Substitutions in a minibinder against pyridoxamine 5'-phosphate oxidase

The binder covers a compact patch on pyridoxamine 5'-phosphate oxidase: a short helix bearing leucines, a valine and a histidine, flanked by a loop with a lysine and a strand ending in an aspartate. The surface thus has a largely hydrophobic middle and charged edges. All structures and binding outcomes here are computational estimates, and none has been measured.

Target sequence: MTRVTPAEAPCQNDRMSNPMNISGHNPDKEARAHRPPVTELTPEQCWEHLYSARFGRIATMDGDEIEITPINLVADDGKIYFRTAKGTKLLHLVLNEHVAVQVDQAQGGEAWSVIVRGTARQLTDPEETDRVDELPLRPWVGTTKLEYVEVAPTKVTGRVFHLGH

Starting binder, 91 residues: LSISAAELRRILRAYVGVDVPEIEGSEEEQHADIREAILDHLDDPGTSLDKKDKLLKILQFMFDEEPPSDEEEARFRAAAADFRERLRRAQ

Backbone model:
Amino acid sequence: MTRVTPAEAPCQNDRMSNPMNISGHNPDKEARAHRPPVTELTPEQCWEHLYSARFGRIATMDGDEIEITPINLVADDGKIYFRTAKGTKLLHLVLNEHVAVQVDQAQGGEAWSVIVRGTARQLTDPEETDRVDELPLRPWVGTTKLEYVEVAPTKVTGRVFHLGH
Amino acid sequence: LSISAAELRRILRAYVGVDVPEIEGSEEEQHADIREAILDHLDDPGTSLDKKDKLLKILQFMFDEEPPSDEEEARFRAAAADFRERLRRAQ
């Protein structure tokens, strides 16, 4: 678009088959307007994001309340692993295994979000916990005696948001 | 050190439907009271398999933090064995 209505005037004269040029045509804005603001991620794209993620949050049930807490996590071989202190969160996970894990990232004019619904279990077998110790999980500063949790996914969904700019 | 007696009572009510009345005493005395109440429910043949499963998980959590007495351990082991047998028969 020319910065003035005259640049839009040629679009107005000829652009009924392209209505986006009617008022204040700007090729960059027109091109961006053709993209939907939200698109679904494929399962492969979701897992690409999950395998790259190191931080997110987990939603757990506390009776009939939903708790959302931050976790350092790693995805490996189709599962998600994190560590948490012994306490009420871990007990709630043992009493109700159904959880959701969410990861996202926003940069510039684009953001993505992936939600993993699944079942959690505490790992206590040394063969399993030793294997998780080999993964690039980030430790929590100043915490000790963290327990191990595996999330087995049942449903994975994701979206990308085209925010402009 | 981990979960307070008040929170354990809330969890028992919310997840198991079991009320353990508050008593006067230290946290240690209240935890011991809660363990005894759980063991009493586990010993009750009328307690459903679903409730026994949750009670065993809660009690195991408590014993991981504060080791049981010999009597408590014997009752816990017996209840866990009975639960596994009843679960096997229900399949």

At the start, binder Ile3, Ile11 and Phe61 gather around target Leu91, while binder Tyr15, Lys54 and Ile58 meet target Leu95. At the edges, binder Arg10 pairs with target Asp62, and binder Glu65 lies against target Lys86. Each candidate is made from and compared with the template, the best design so far, which is initially this starting binder.

The first candidate changes lysine 54 to aspartate in the binder's third helix, where the lysine rests on target Leu95. Predicted binding is about the same, and the template stays. Aspartate also touches Leu95, suggesting that this contact depends little on charge.

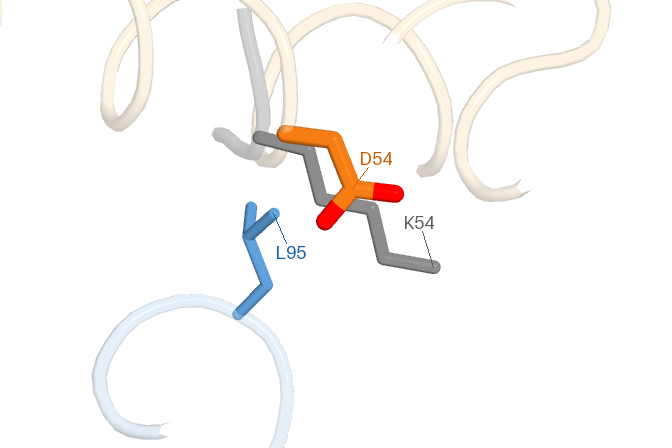
Lysine 54 to aspartate beside target Leu95, with the old side chain in gray, the new one in orange and the target in blue. The close-ups each come from a single predicted structure, whose polar contacts are dashed; the text counts only contacts that most of the models share.

Farther along that helix, the next substitution is glutamate 65 to serine, at the contact with target Lys86. The modelled interaction is essentially unchanged, and serine is not adopted. It makes no lasting contact, and binder Ile3 and Ile11 lose touch with target Leu91, but binder Asp64 gains a salt bridge to Lys86 that may compensate.

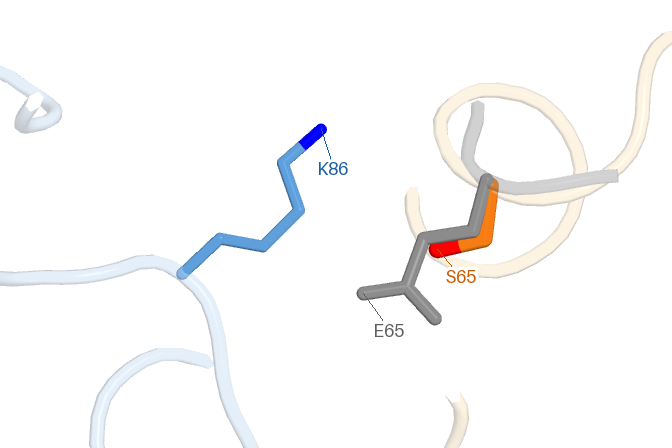
Glutamate 65 to serine, shown with target Lys86.

Another candidate combines glutamate 7 to methionine in the first helix with lysine 57 to glutamate in the third. Glu7 touches target Thr88 and sits near the like charge of target Asp62, while Lys57 leans on target Val94. Predicted affinity falls sharply, and the pair is dropped. The binder cannot be placed reliably on the target, so there are no contacts to explain the loss.

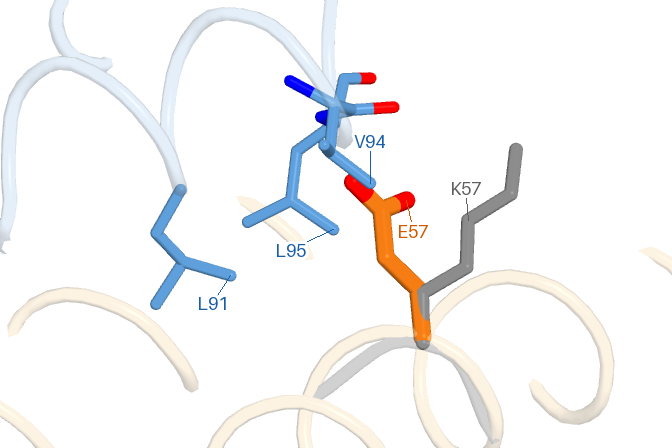
Lysine 57 to glutamate, overlaid on the earlier design's pose, with target Leu91, Val94 and Leu95.

Glutamate 29 to alanine comes together with lysine 54 to tyrosine. Glu29, in the second helix, has no stable contact with the target, whereas Lys54 meets target Leu95. The pair is predicted to strengthen binding and becomes the template. Ala29 makes no lasting contact either, and Tyr54 still meets Leu95, so the contacts neither explain the gain nor assign it to one substitution.

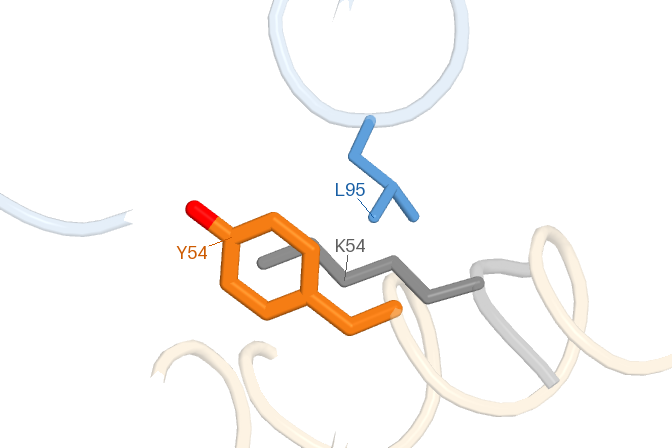
Lysine 54 to tyrosine next to target Leu95.

In the first helix, tyrosine 15 to asparagine replaces a residue that lies against target His92 and Leu95 and hydrogen-bonds to His92 and the backbone of target Met61 and Gly63. Predicted affinity rises, and Asn15 joins the template. It keeps the Gly63 bond and the Leu95 contact and adds a hydrogen bond to target Asp62. A short amide that can donate to a carboxylate probably suits this polar edge better than a bulky ring.

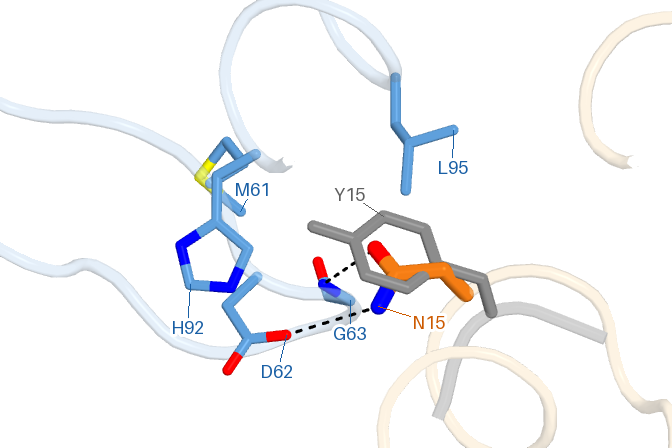
Tyrosine 15 to asparagine among target Met61, Asp62, Gly63, His92 and Leu95.

Glutamate 65 to lysine reverses the charge of the binder residue resting on target Lys86. Predicted binding is much weaker, so glutamate stays. The new lysine only grazes Lys86, and binder Ser2 loses its contact there. Since serine is tolerated at position 65, repulsion between positive charges is a likelier cause than the missing glutamate.

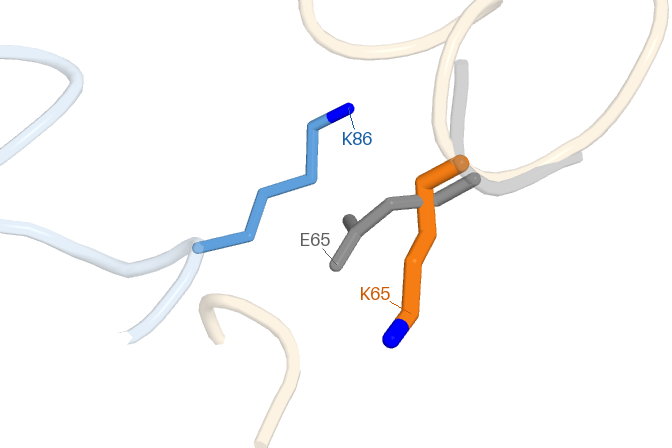
Glutamate 65 to lysine, shown with target Lys86.

The next candidate pairs isoleucine 3 to threonine with asparagine 15 to tyrosine. Ile3, in the binder's opening loop, covers target Gly87, Thr88 and Leu91, and Asn15 bonds to target Asp62 and Gly63. The modelled interaction gets far weaker, and neither is kept. Thr3 trades its predecessor's packing for a hydrogen bond to Thr88, while Tyr15 lacks the Asp62 bond. Restoring tyrosine undoes an earlier gain, and the lost hydrophobic cover at position 3 plausibly adds to the cost.

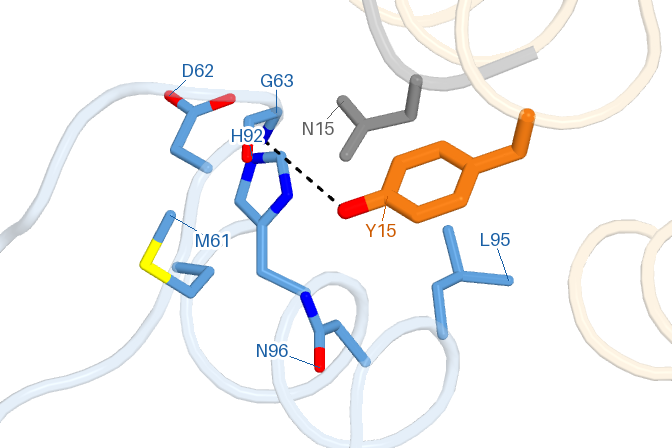
Asparagine 15 to tyrosine with target Met61, Asp62, Gly63, His92, Leu95 and Asn96.

Leucine 8 to valine is tried with glutamate 73 to arginine. Leu8, in the first helix, just brushes target Leu91, and Glu73, in the fourth, has no regular partner on the target. Together they are expected to reduce affinity greatly, leaving the template as it is. Neither new residue holds a target contact, and binder Ile3 slips off target Thr88. These small changes do not explain so large a loss, though an effect on the binder's own fold is possible.

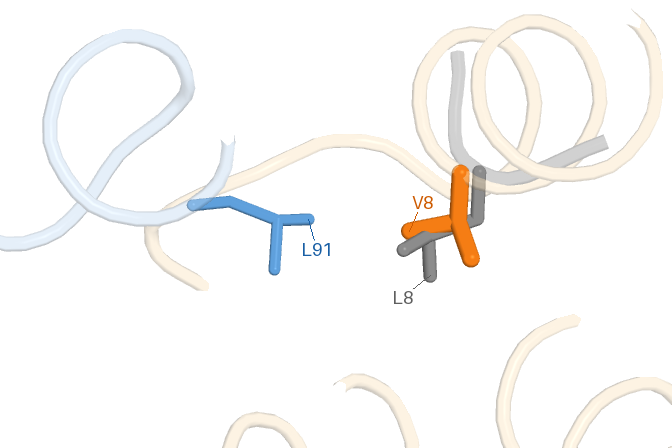
Leucine 8 to valine near target Leu91.

Leucine 8 to phenylalanine and asparagine 15 to threonine together alter the glancing contact with target Leu91 and the residue bonded to target Asp62 and Gly63. Predicted affinity falls steeply, and both are set aside. Phe8 settles against Leu91, while Thr15 touches target Leu95 but makes neither hydrogen bond. The binder's opening loop gains backbone bonds to target Lys86, and its third helix loses contacts with target Gly87 and Val94. The missing asparagine bonds are a plausible cause, although this pair does not isolate them.

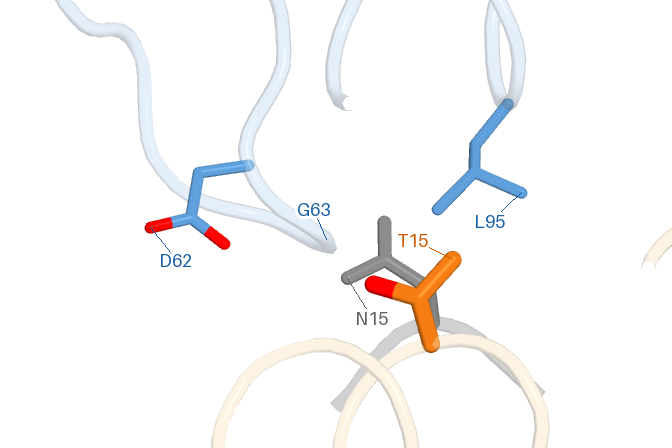
Asparagine 15 to threonine with target Asp62, Gly63 and Leu95.

Arginine 10 to valine changes the first-helix residue that forms a salt bridge with target Asp62. The substitution is predicted to weaken binding and is not retained. Valine has no persistent target contact, presumably because a short, nonpolar side chain can neither reach nor bond to the carboxylate.

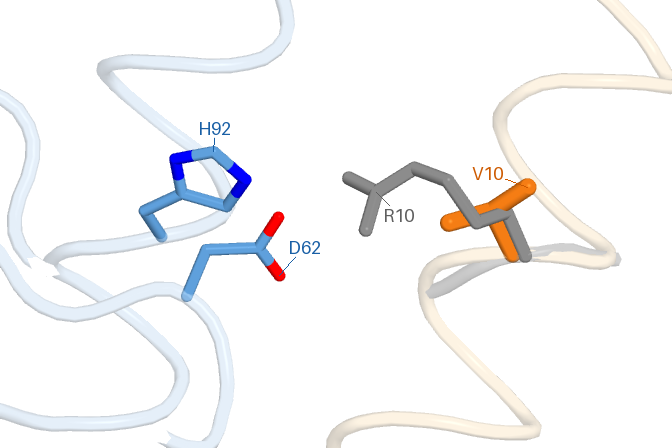
Arginine 10 to valine, shown with target Asp62 and His92.

In the third helix, phenylalanine 61 to threonine accompanies aspartate 64 to histidine. Phe61 spans target Lys86, Gly87, Leu90 and Leu91, and in this template binder Asp64 forms a salt bridge with Lys86. Predicted binding is far weaker, and the template stands. Thr61 reaches only target Leu90 and Val94, and His64 scarcely meets Lys86. Despite new contacts from binder Ser2, Ile58 and Met62, losing the broad ring, the charge pair or both appears costly.

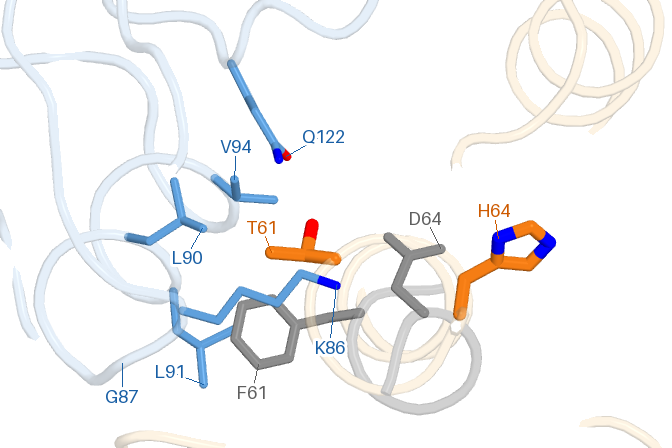
Phenylalanine 61 to threonine and aspartate 64 to histidine with target Lys86, Gly87, Leu90, Leu91, Val94 and Gln122.

Arginine 10 to histidine is combined with tyrosine 54 to lysine, affecting the salt bridge to target Asp62 and the packing against target Leu95. The modelled interaction gets stronger, and both enter the template, returning position 54 to its starting residue. His10 hydrogen-bonds to Asp62 and Lys54 keeps the Leu95 contact, while binder Glu7 and Ile11 regain contacts with target Thr88 and His92, respectively. The more compact histidine may let the first helix seat better, though its contribution cannot be separated from the lysine's.

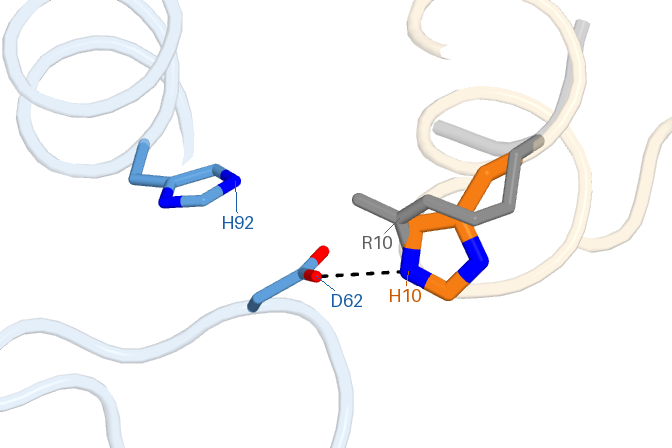
Arginine 10 to histidine, shown with target Asp62 and His92.

Serine 2 to phenylalanine comes with leucine 8 to phenylalanine. Ser2 lies against target Lys86, and Leu8 skims target Leu91. Predicted affinity holds about level, and the template is unchanged. Phe2 makes no lasting contact, Phe8 presses on Leu91, and binder Asp64 gains packing against Lys86. Unless opposing effects cancel, Phe8 is tolerated, which points toward Thr15 as the trouble in their earlier pairing.

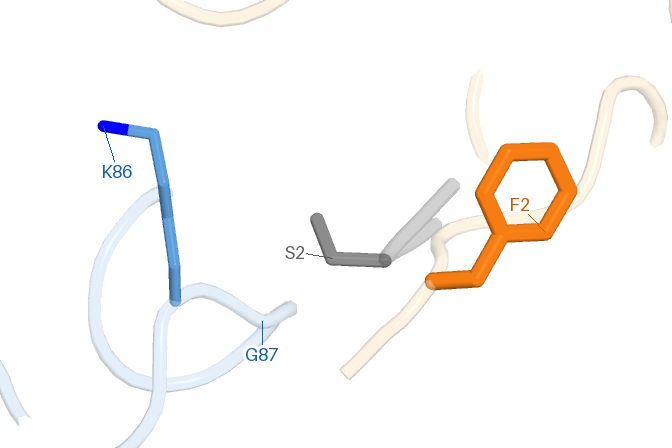
Serine 2 to phenylalanine near target Lys86 and Gly87.

Isoleucine 11 to asparagine replaces a first-helix side chain nestled against target Leu91 and His92. This substitution alone is predicted to weaken binding severely, so isoleucine remains. Asn11 still touches Leu91 and even hydrogen-bonds to His92. That bond probably cannot repay the cost of stripping water from an amide and placing it against a hydrophobic surface.

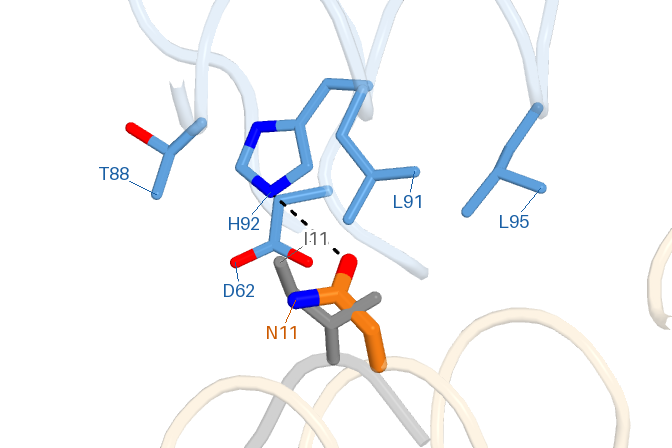
Isoleucine 11 to asparagine among target Asp62, Thr88, Leu91, His92 and Leu95.

Isoleucine 3 to tyrosine is paired with isoleucine 11 to histidine. Both isoleucines touch target Leu91, with Ile3 also on target Gly87 and Thr88, and Ile11 on target His92. The modelled interaction becomes much weaker, and neither carries forward. Both rings reach Leu91 and Tyr3 bonds to the Gly87 backbone, but their packing on Thr88 and His92 is gone. Larger, more polar rings seem to fit poorly at one or both positions.

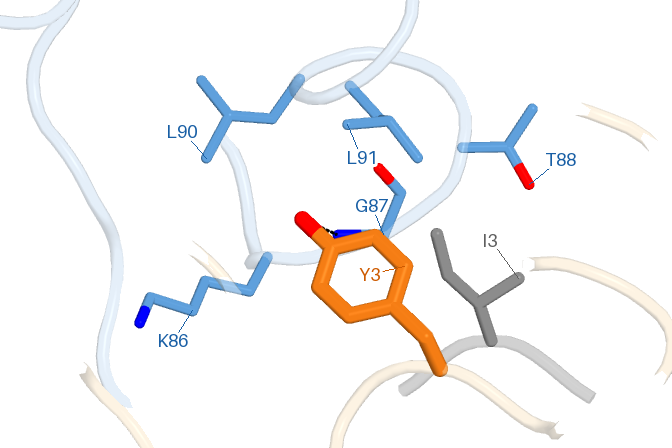
Isoleucine 3 to tyrosine with target Lys86, Gly87, Thr88, Leu90 and Leu91.

Glutamate 7 to tyrosine is tried with histidine 10 to lysine. Glu7 rests on target Thr88, and His10 bonds to target Asp62. The pair is expected to reduce affinity substantially and is not adopted. Tyr7 keeps the Thr88 contact and hydrogen-bonds to target Asp62 and His92, while Lys10 forms salt bridges with the target's Asp62 and Glu65. However, binder Ile11 loses target His92 and binder Ser2 loses target Lys86. The added polar contacts may come at the expense of packing, but they do not clearly explain the size of the loss.

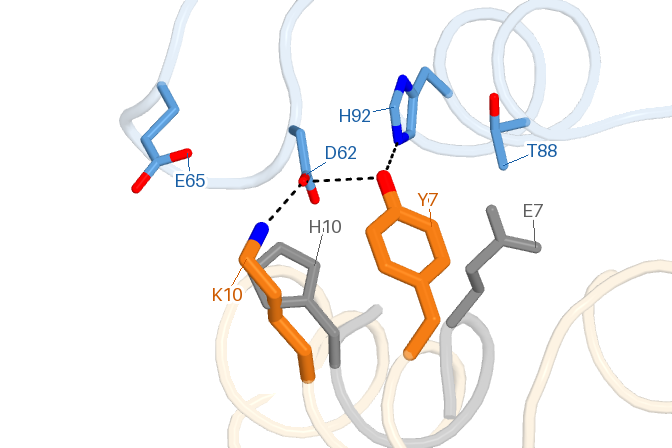
Glutamate 7 to tyrosine and histidine 10 to lysine with target Asp62, Glu65, Thr88 and His92.

The best design overall differs from the start by arginine 10 to histidine, tyrosine 15 to asparagine and glutamate 29 to alanine. Its predicted binding is far stronger than the starting binder's, and its interface is modelled with confidence.

Final binder sequence: LSISAAELRHILRANVGVDVPEIEGSEEAQHADIREAILDHLDDPGTSLDKKDKLLKILQFMFDEEPPSDEEEARFRAAAADFRERLRRAQ

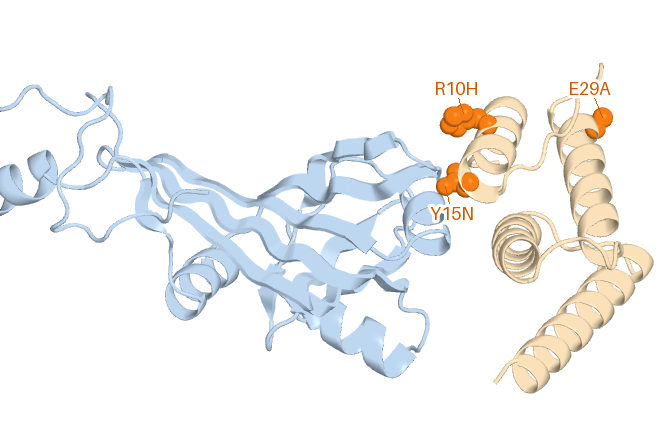
The whole final complex, with the target in pale blue, the binder in pale orange and the side chains that differ from the start as orange spheres.

The predictions favor a binder with a hydrophobic center: Ile3, Ile11 and Phe61 around target Leu91, supported by the untested Ile58 on target Leu95. The evidence is most direct for Ile11, since positions 3 and 61 change only in pairs. Beside target Asp62, they favor compact hydrogen-bonding side chains, with asparagine at binder position 15 and, less certainly, histidine at 10. Binder position 54 accepts varied side chains, and position 65 accepts glutamate or serine. They argue against a positive charge at 65 facing target Lys86, a short nonpolar residue at 10, and polar replacements in the hydrophobic center, even those that add a hydrogen bond.